The target was the carrier domain of the nonribosomal peptide synthetase GliP from Aspergillus fumigatus.

Target sequence: TEREQVIAECMYTALGLDLPSASASKDFNFFAMGGNSLAALRFTSLCRERGILLTTRDLYLHPTVRGILPYARDLA

Starting binder sequence: NPRARAIERELNAELHHYIMAVIQADGEADKKEARRIKRELKKSVKVKRRQAKAAKAEEPSAEADELLKLIDLVDEFLNQ

Predicted starting complex, target first:
């Protein structure tokens, strides 16, 4: 919910997409929406700024908000 | 700035190659190859930083600034 919203914001920002313009399903695929490896790294960096630890491996294996959510950890 | 865009495309391709090598590694030979690719990417980061600085000096732009941030991000990633 709240964490889902933060992760979604990070994905849209990493892709260069405006949040209001996306009727975003939490099931859309990051790479199908135009993500590449640099965008993936941007995504993990944005998550870290928000206190969420996720890796590029996590994103490649679970490229949707719903799919990656169980792998998100709080930074200590 | 077409120079900055070209540098970014090359960096992305090299980073992608490394990430896939890591994710798909199975066994010692694959892990050794991933380490080799990592070393080559580290060398490329140094070269790309110089090229990006030169492109910025020639034609300052938001694209060149962003490229330098991305290069630093890749460098940080490789040293984790």
């Amino acid at each position: 919910t709240e964490r889902e919203q933060v992760i979604a914001e990070c994905m849209y920002t990493a892709l260069g997409l405006d949040l209001p313009s996306a009727s975003a399903s939490k099931d859309f695929n990051f790479f199908a929406m135009g993500g590449n490896s640099l965008a993936a790294l941007r995504f993990t960096s944005l998550c870290r700024e928000r206190g969420i630890l996720l890796t590029t491996r996590d994103l490649y294996l679970h490229p949707t908000v719903r799919g990656i959510l169980p792998y998100a950890r709080d930074l200590a | 700035n077409p120079r900055a865009r070209a540098i970014e495309r090359e960096l992305n391709a090299e980073l992608h190659h490394y990430i896939m090598a890591v994710i798909q590694a199975d066994g010692e030979a694959d892990k050794k190859e991933a380490r080799r690719i990592k070393r080559e990417l580290k060398k490329s980061v140094k070269v790309k930083r110089r090229q990006a600085k030169a492109a910025k000096a020639e034609e300052p732009s938001a694209e060149a600034d962003e490229l330098l941030k991305l290069i630093d991000l890749v460098d940080e990633f490789l040293n984790q």

All structures and binding effects were predicted rather than measured, and they may be mistaken.

Trial 1 changed the binder's leucine 15 to phenylalanine and leucine 73 to isoleucine. The predicted interaction was greatly weakened relative to the reference, initially the starting design. In helix 1, Leu15 had rested against target Ser37 and Leu38; in helix 3, Leu73 had met target Leu41, Arg42 and Ser45. The variant could not be placed reliably, perhaps because the new shapes fitted poorly.

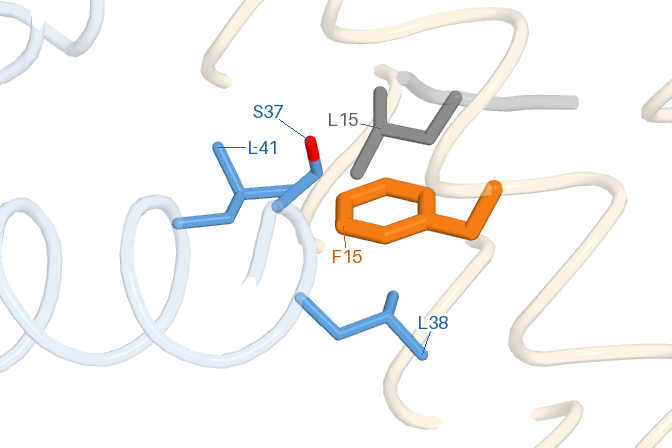
Leucine 15 to phenylalanine, laid onto the earlier pose near target Ser37, Leu38 and Leu41, with the old side chain gray, the new orange and target residues blue. The close-ups each come from a single predicted structure, whose polar contacts are dashed; a bond that most other predictions lack is treated as absent in the text.

Trial 2 changed isoleucine 19 to arginine and leucine 73 to tyrosine. This variant was predicted to bind far worse. Binder Ile19 had lain against target Tyr60, and no dependable pose emerged. Charge at this hydrophobic contact, or added bulk at binder position 73, could have been responsible.

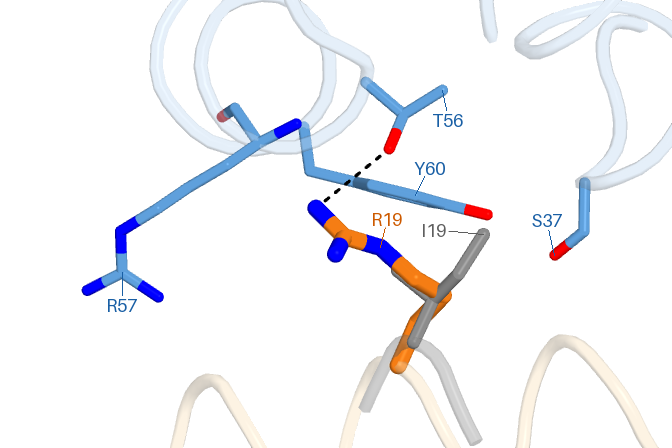
Isoleucine 19 to arginine, with target Ser37, Thr56, Arg57 and Tyr60.

Trial 3 changed isoleucine 23 to serine and glutamate 66 to phenylalanine. These edits strongly disfavored modelled binding. Binder Ile23 had covered target Arg57 and Tyr60, whereas the small serine only grazed Arg57. Phe66 lay against target Arg42, which the glutamate had only brushed, but this apparently could not compensate.

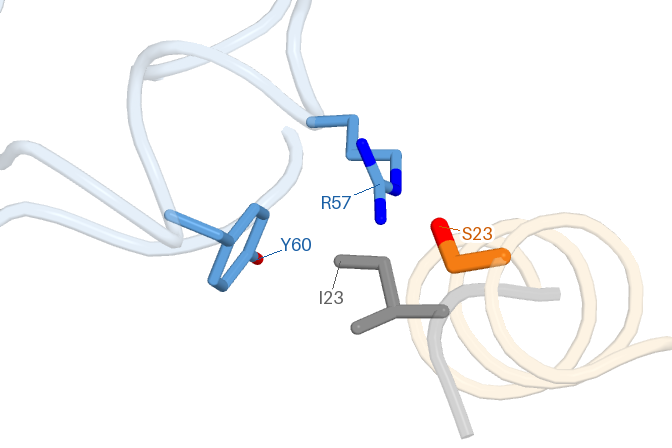
Isoleucine 23 to serine, with target Arg57 and Tyr60.

Trial 4 changed methionine 20 to glutamine and glutamate 66 to lysine. With both in place, predicted binding stayed about level, and the reference was retained. Binder Gln20 largely gave up methionine's contact with target Tyr60, and Lys66 brought a like charge near target Arg42. Both positions seemed to have some latitude.

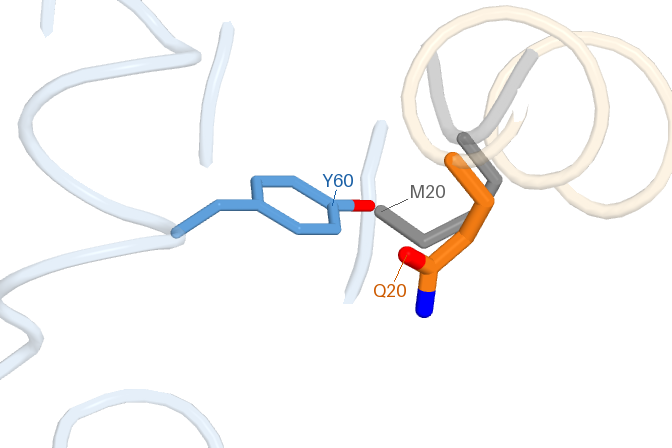
Methionine 20 to glutamine, with target Tyr60.

Trial 5 changed methionine 20 to proline and leucine 70 to glutamate. The reference was expected to remain much the better binder. The variant's placement was uncertain. Proline may have disrupted binder helix 1, while glutamate removed the hydrophobic side chain that had leaned on target Arg42.

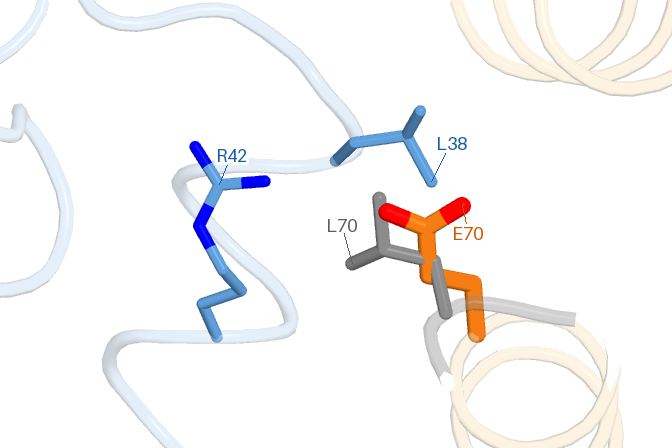
Leucine 70 to glutamate, with target Leu38 and Arg42.

Trial 6 changed histidine 16 to glutamate and leucine 73 to glycine. The computed interaction was weakened. Binder His16 had hydrogen-bonded to target Ser37 and Tyr60, which Glu16 scarcely reached, and Gly73 only skimmed target Leu41. New hydrogen bonds from binder Asn12 to target Ser37 apparently did not cover these losses.

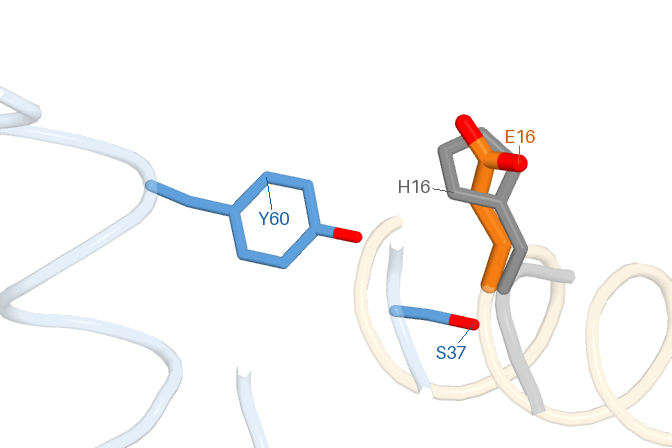
Histidine 16 to glutamate, with target Ser37 and Tyr60.

Trial 7 changed asparagine 12 to aspartate and lysine 69 to tyrosine. The variant was predicted to bind better and became the reference. Like asparagine, binder Asp12 touched target Asn36 and Leu38 and hydrogen-bonded to the backbone of Ser37 and Leu38. These last residues begin a helix, where exposed amides generally welcome negative charge. Binder Tyr69 brushed target Arg42 and Ser45, where lysine had made no steady contact. Either edit could have helped.

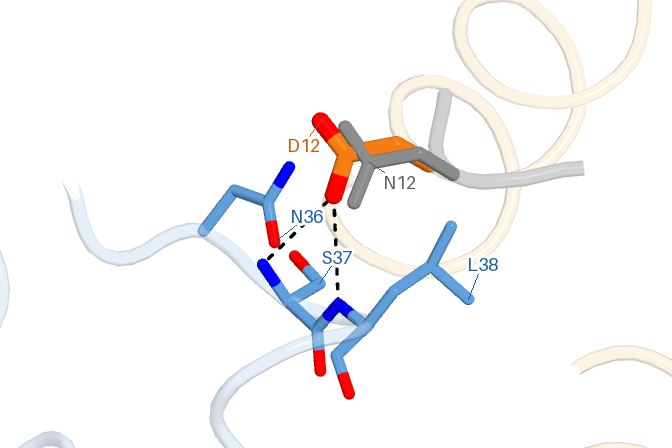
Asparagine 12 to aspartate, with target Asn36, Ser37 and Leu38.

Trial 8 changed glutamate 66 to aspartate and aspartate 75 to glutamate. The pair favored modelled binding and was carried forward. In the reference, binder Glu66 now formed a salt bridge with target Arg42, and the shorter Asp66 kept it. Binder position 75, also in helix 3, had no steady target contact either way, so the contacts left the gain unexplained.

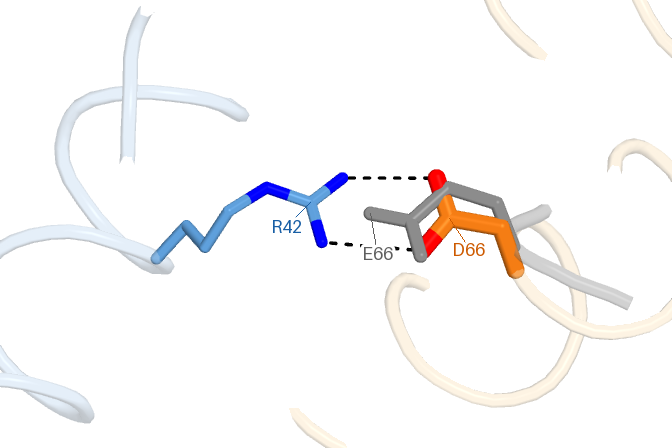
Glutamate 66 to aspartate, with target Arg42.

Trial 9 changed alanine 6 to lysine and phenylalanine 77 to histidine. Predicted binding held roughly steady, and neither edit was kept. Binder His77 lay against target Leu41 as phenylalanine had, suggesting that a more polar ring could serve. Binder position 6 stayed off the interface, while Ile19 gained contact with target Thr56.

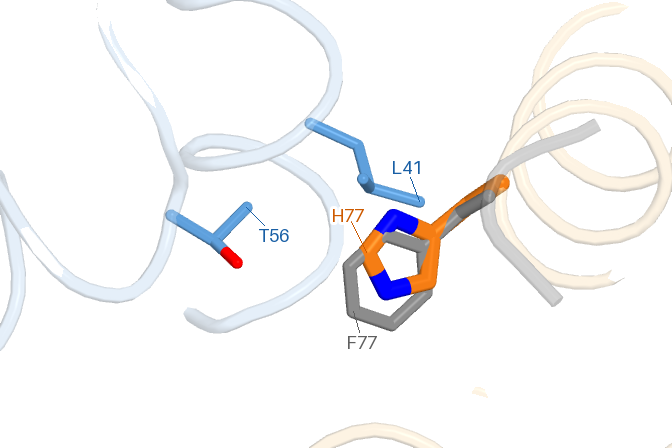
Phenylalanine 77 to histidine, with target Leu41 and Thr56.

Trial 10 changed histidine 16 to tryptophan and leucine 70 to glutamine. The reference was expected to outperform this variant by a wide margin. Binder Trp16 touched target Phe31, Ser37 and Tyr60 but lacked histidine's hydrogen bonds. Gln70 kept leucine's contact with target Leu38 and lost Arg42, while binder Asp12 traded its bond to the Leu38 backbone for further bonding to Ser37. The larger ring seemed a poor exchange for these losses.

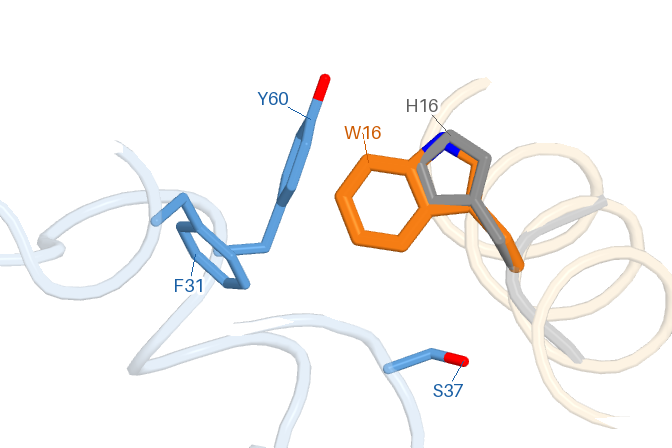
Histidine 16 to tryptophan, with target Phe31, Ser37 and Tyr60.

Trial 11 changed leucine 11 to asparagine and aspartate 66 to tryptophan. The modelled interaction was sharply weakened. No trustworthy pose was found. The edits removed binder Leu11's hydrophobic contact with target Leu38 and the salt bridge to target Arg42. Since lysine had been tolerated at position 66 earlier, the polar Asn11 or tryptophan's bulk seemed likelier causes than lost charge alone.

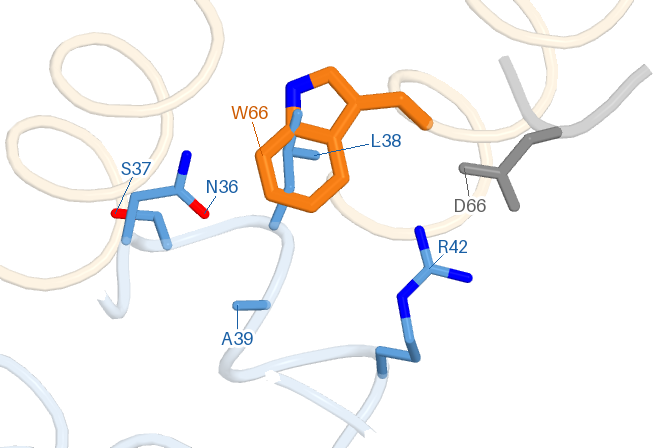
Aspartate 66 to tryptophan, laid onto the earlier pose near target Asn36, Leu38 and Arg42.

Trial 12 changed leucine 70 to asparagine and leucine 73 to isoleucine. The variant was predicted to bind worse. Binder Ile73 preserved the contacts with target Leu41 and Arg42, but Asn70 swapped packing against Leu38 and Arg42 for a hydrogen bond to Arg42. The binder's Asp66 salt bridge disappeared, although its Tyr69 settled against target Arg42 and its Ile19 against Thr56. This suggested that position 70 served better as a hydrophobic contact.

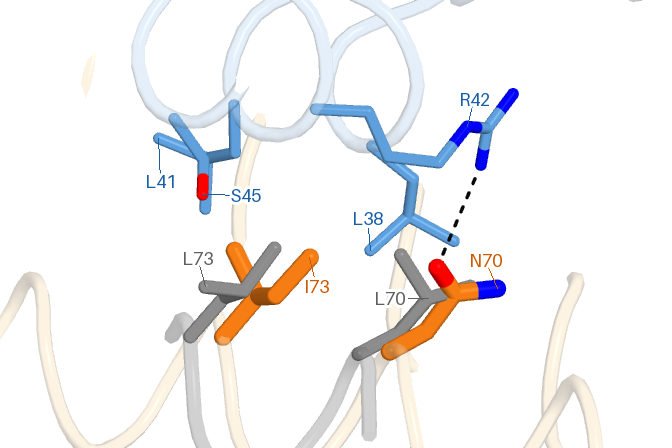
Leucine 70 to asparagine and leucine 73 to isoleucine, with target Leu38, Leu41, Arg42 and Ser45.

Trial 13 changed leucine 73 to tyrosine and valine 74 to tyrosine. Together they heavily disfavored computed binding. Both rings maintained contact with target Leu41, and Tyr73 left Arg42 for Ser45 and a hydrogen bond to Thr44. Binder Asp12 gained bonds to target Ser37, but Leu15 lost target Leu38, His16 its bond to Ser37, and Ile23 its contact with Arg57. Bulk on binder helix 3 may have displaced helix 1.

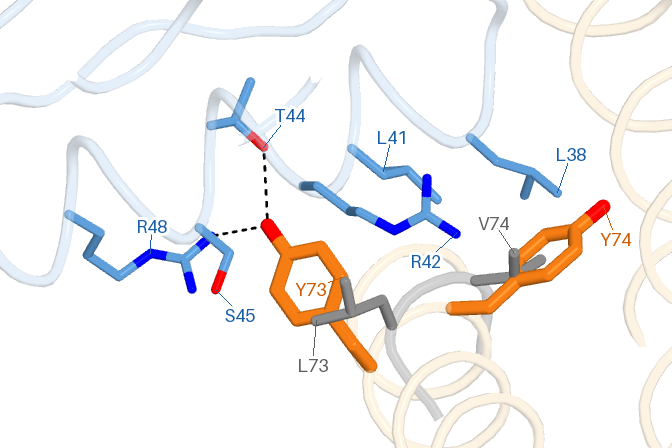
Leucine 73 to tyrosine and valine 74 to tyrosine, with target Leu41, Arg42, Thr44 and Ser45.

Trial 14 changed isoleucine 19 to threonine and isoleucine 23 to arginine. With these in place, predicted binding fell steeply. Binder Thr19 still met target Tyr60, but Arg23 hardly reached it and lost target Arg57, possibly through charge repulsion. Binder His16 and Met20 also lost their hold on Tyr60, suggesting that the isoleucines had supported the whole patch.

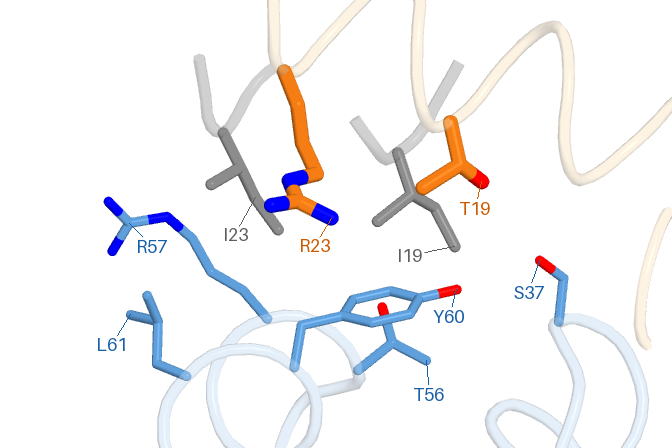
Isoleucine 19 to threonine and isoleucine 23 to arginine, with target Thr56, Arg57 and Tyr60.

Trial 15 changed proline 2 to methionine and alanine 29 to glutamate. The variant was expected to outperform the reference and replaced it. Neither position, in binder helices 1 and 2 respectively, touched the target steadily before or after. The contacts did not explain the gain, though an effect on the binder's own fold was possible.

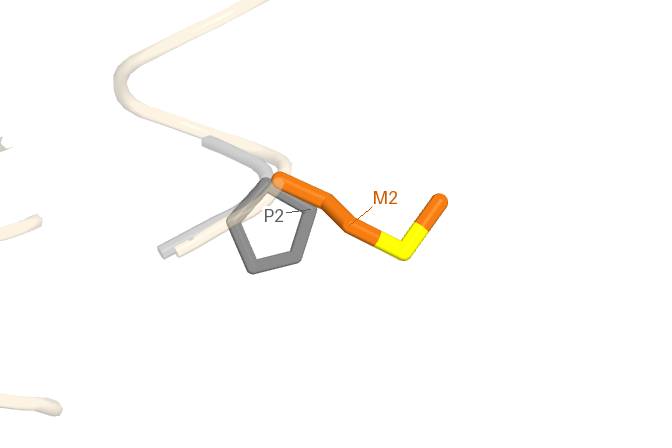
Proline 2 to methionine, with no target residue close enough to be drawn.

Trial 16 changed isoleucine 19 to valine and isoleucine 23 to methionine. The predicted interaction was weakened. Binder Val19 kept target Tyr60 but lost Thr56, and Met23 kept Tyr60 while shifting from Arg57 to Leu61. Binder His16 lost its packing and hydrogen bond with Tyr60. Shape therefore seemed to matter here, as well as hydrophobicity.

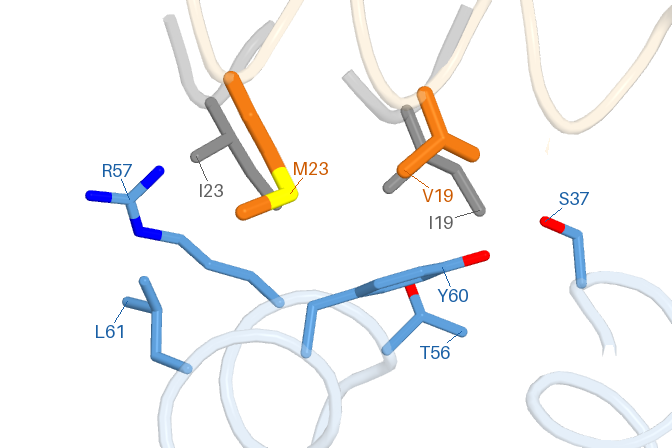
Isoleucine 19 to valine and isoleucine 23 to methionine, with target Thr56, Arg57, Tyr60 and Leu61.

The best design came from trial 15 and also carried the edits of trials 7 and 8. It was predicted to bind far better than the start, with a confidently modelled interface.

Final binder sequence: NMRARAIERELDAELHHYIMAVIQADGEEDKKEARRIKRELKKSVKVKRRQAKAAKAEEPSAEADDLLYLIDLVEEFLNQ

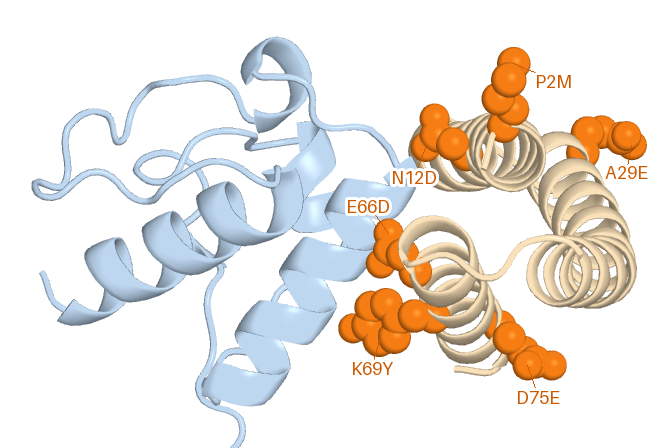
The final complex, with the target pale blue, the binder pale orange and side chains that differ from the start as orange spheres.

Because edits came in pairs, individual preferences remained inferences. The predictions favored hydrophobic cover for target Leu38 and Leu41, supplied by binder Leu11, Leu15, Leu70, Leu73 and Val74, with Glu8 alongside and a ring at position 77. Around target Thr56, Arg57 and Tyr60, they favored isoleucines at binder positions 19 and 23. The preferred polar contacts were binder Asp12 at the backbone of target Ser37 and Leu38, His16 bonding to Ser37 and Tyr60, and, less strictly, Asp66 opposite Arg42. Binder Tyr69, Glu75, Met2 and Glu29 accompanied predicted gains without clear interface roles. The predictions argued against large aromatics at binder positions 15, 16, 66, 73 and 74, polar replacements at 11, 19, 23 and 70, and proline or glycine within the contacting helices.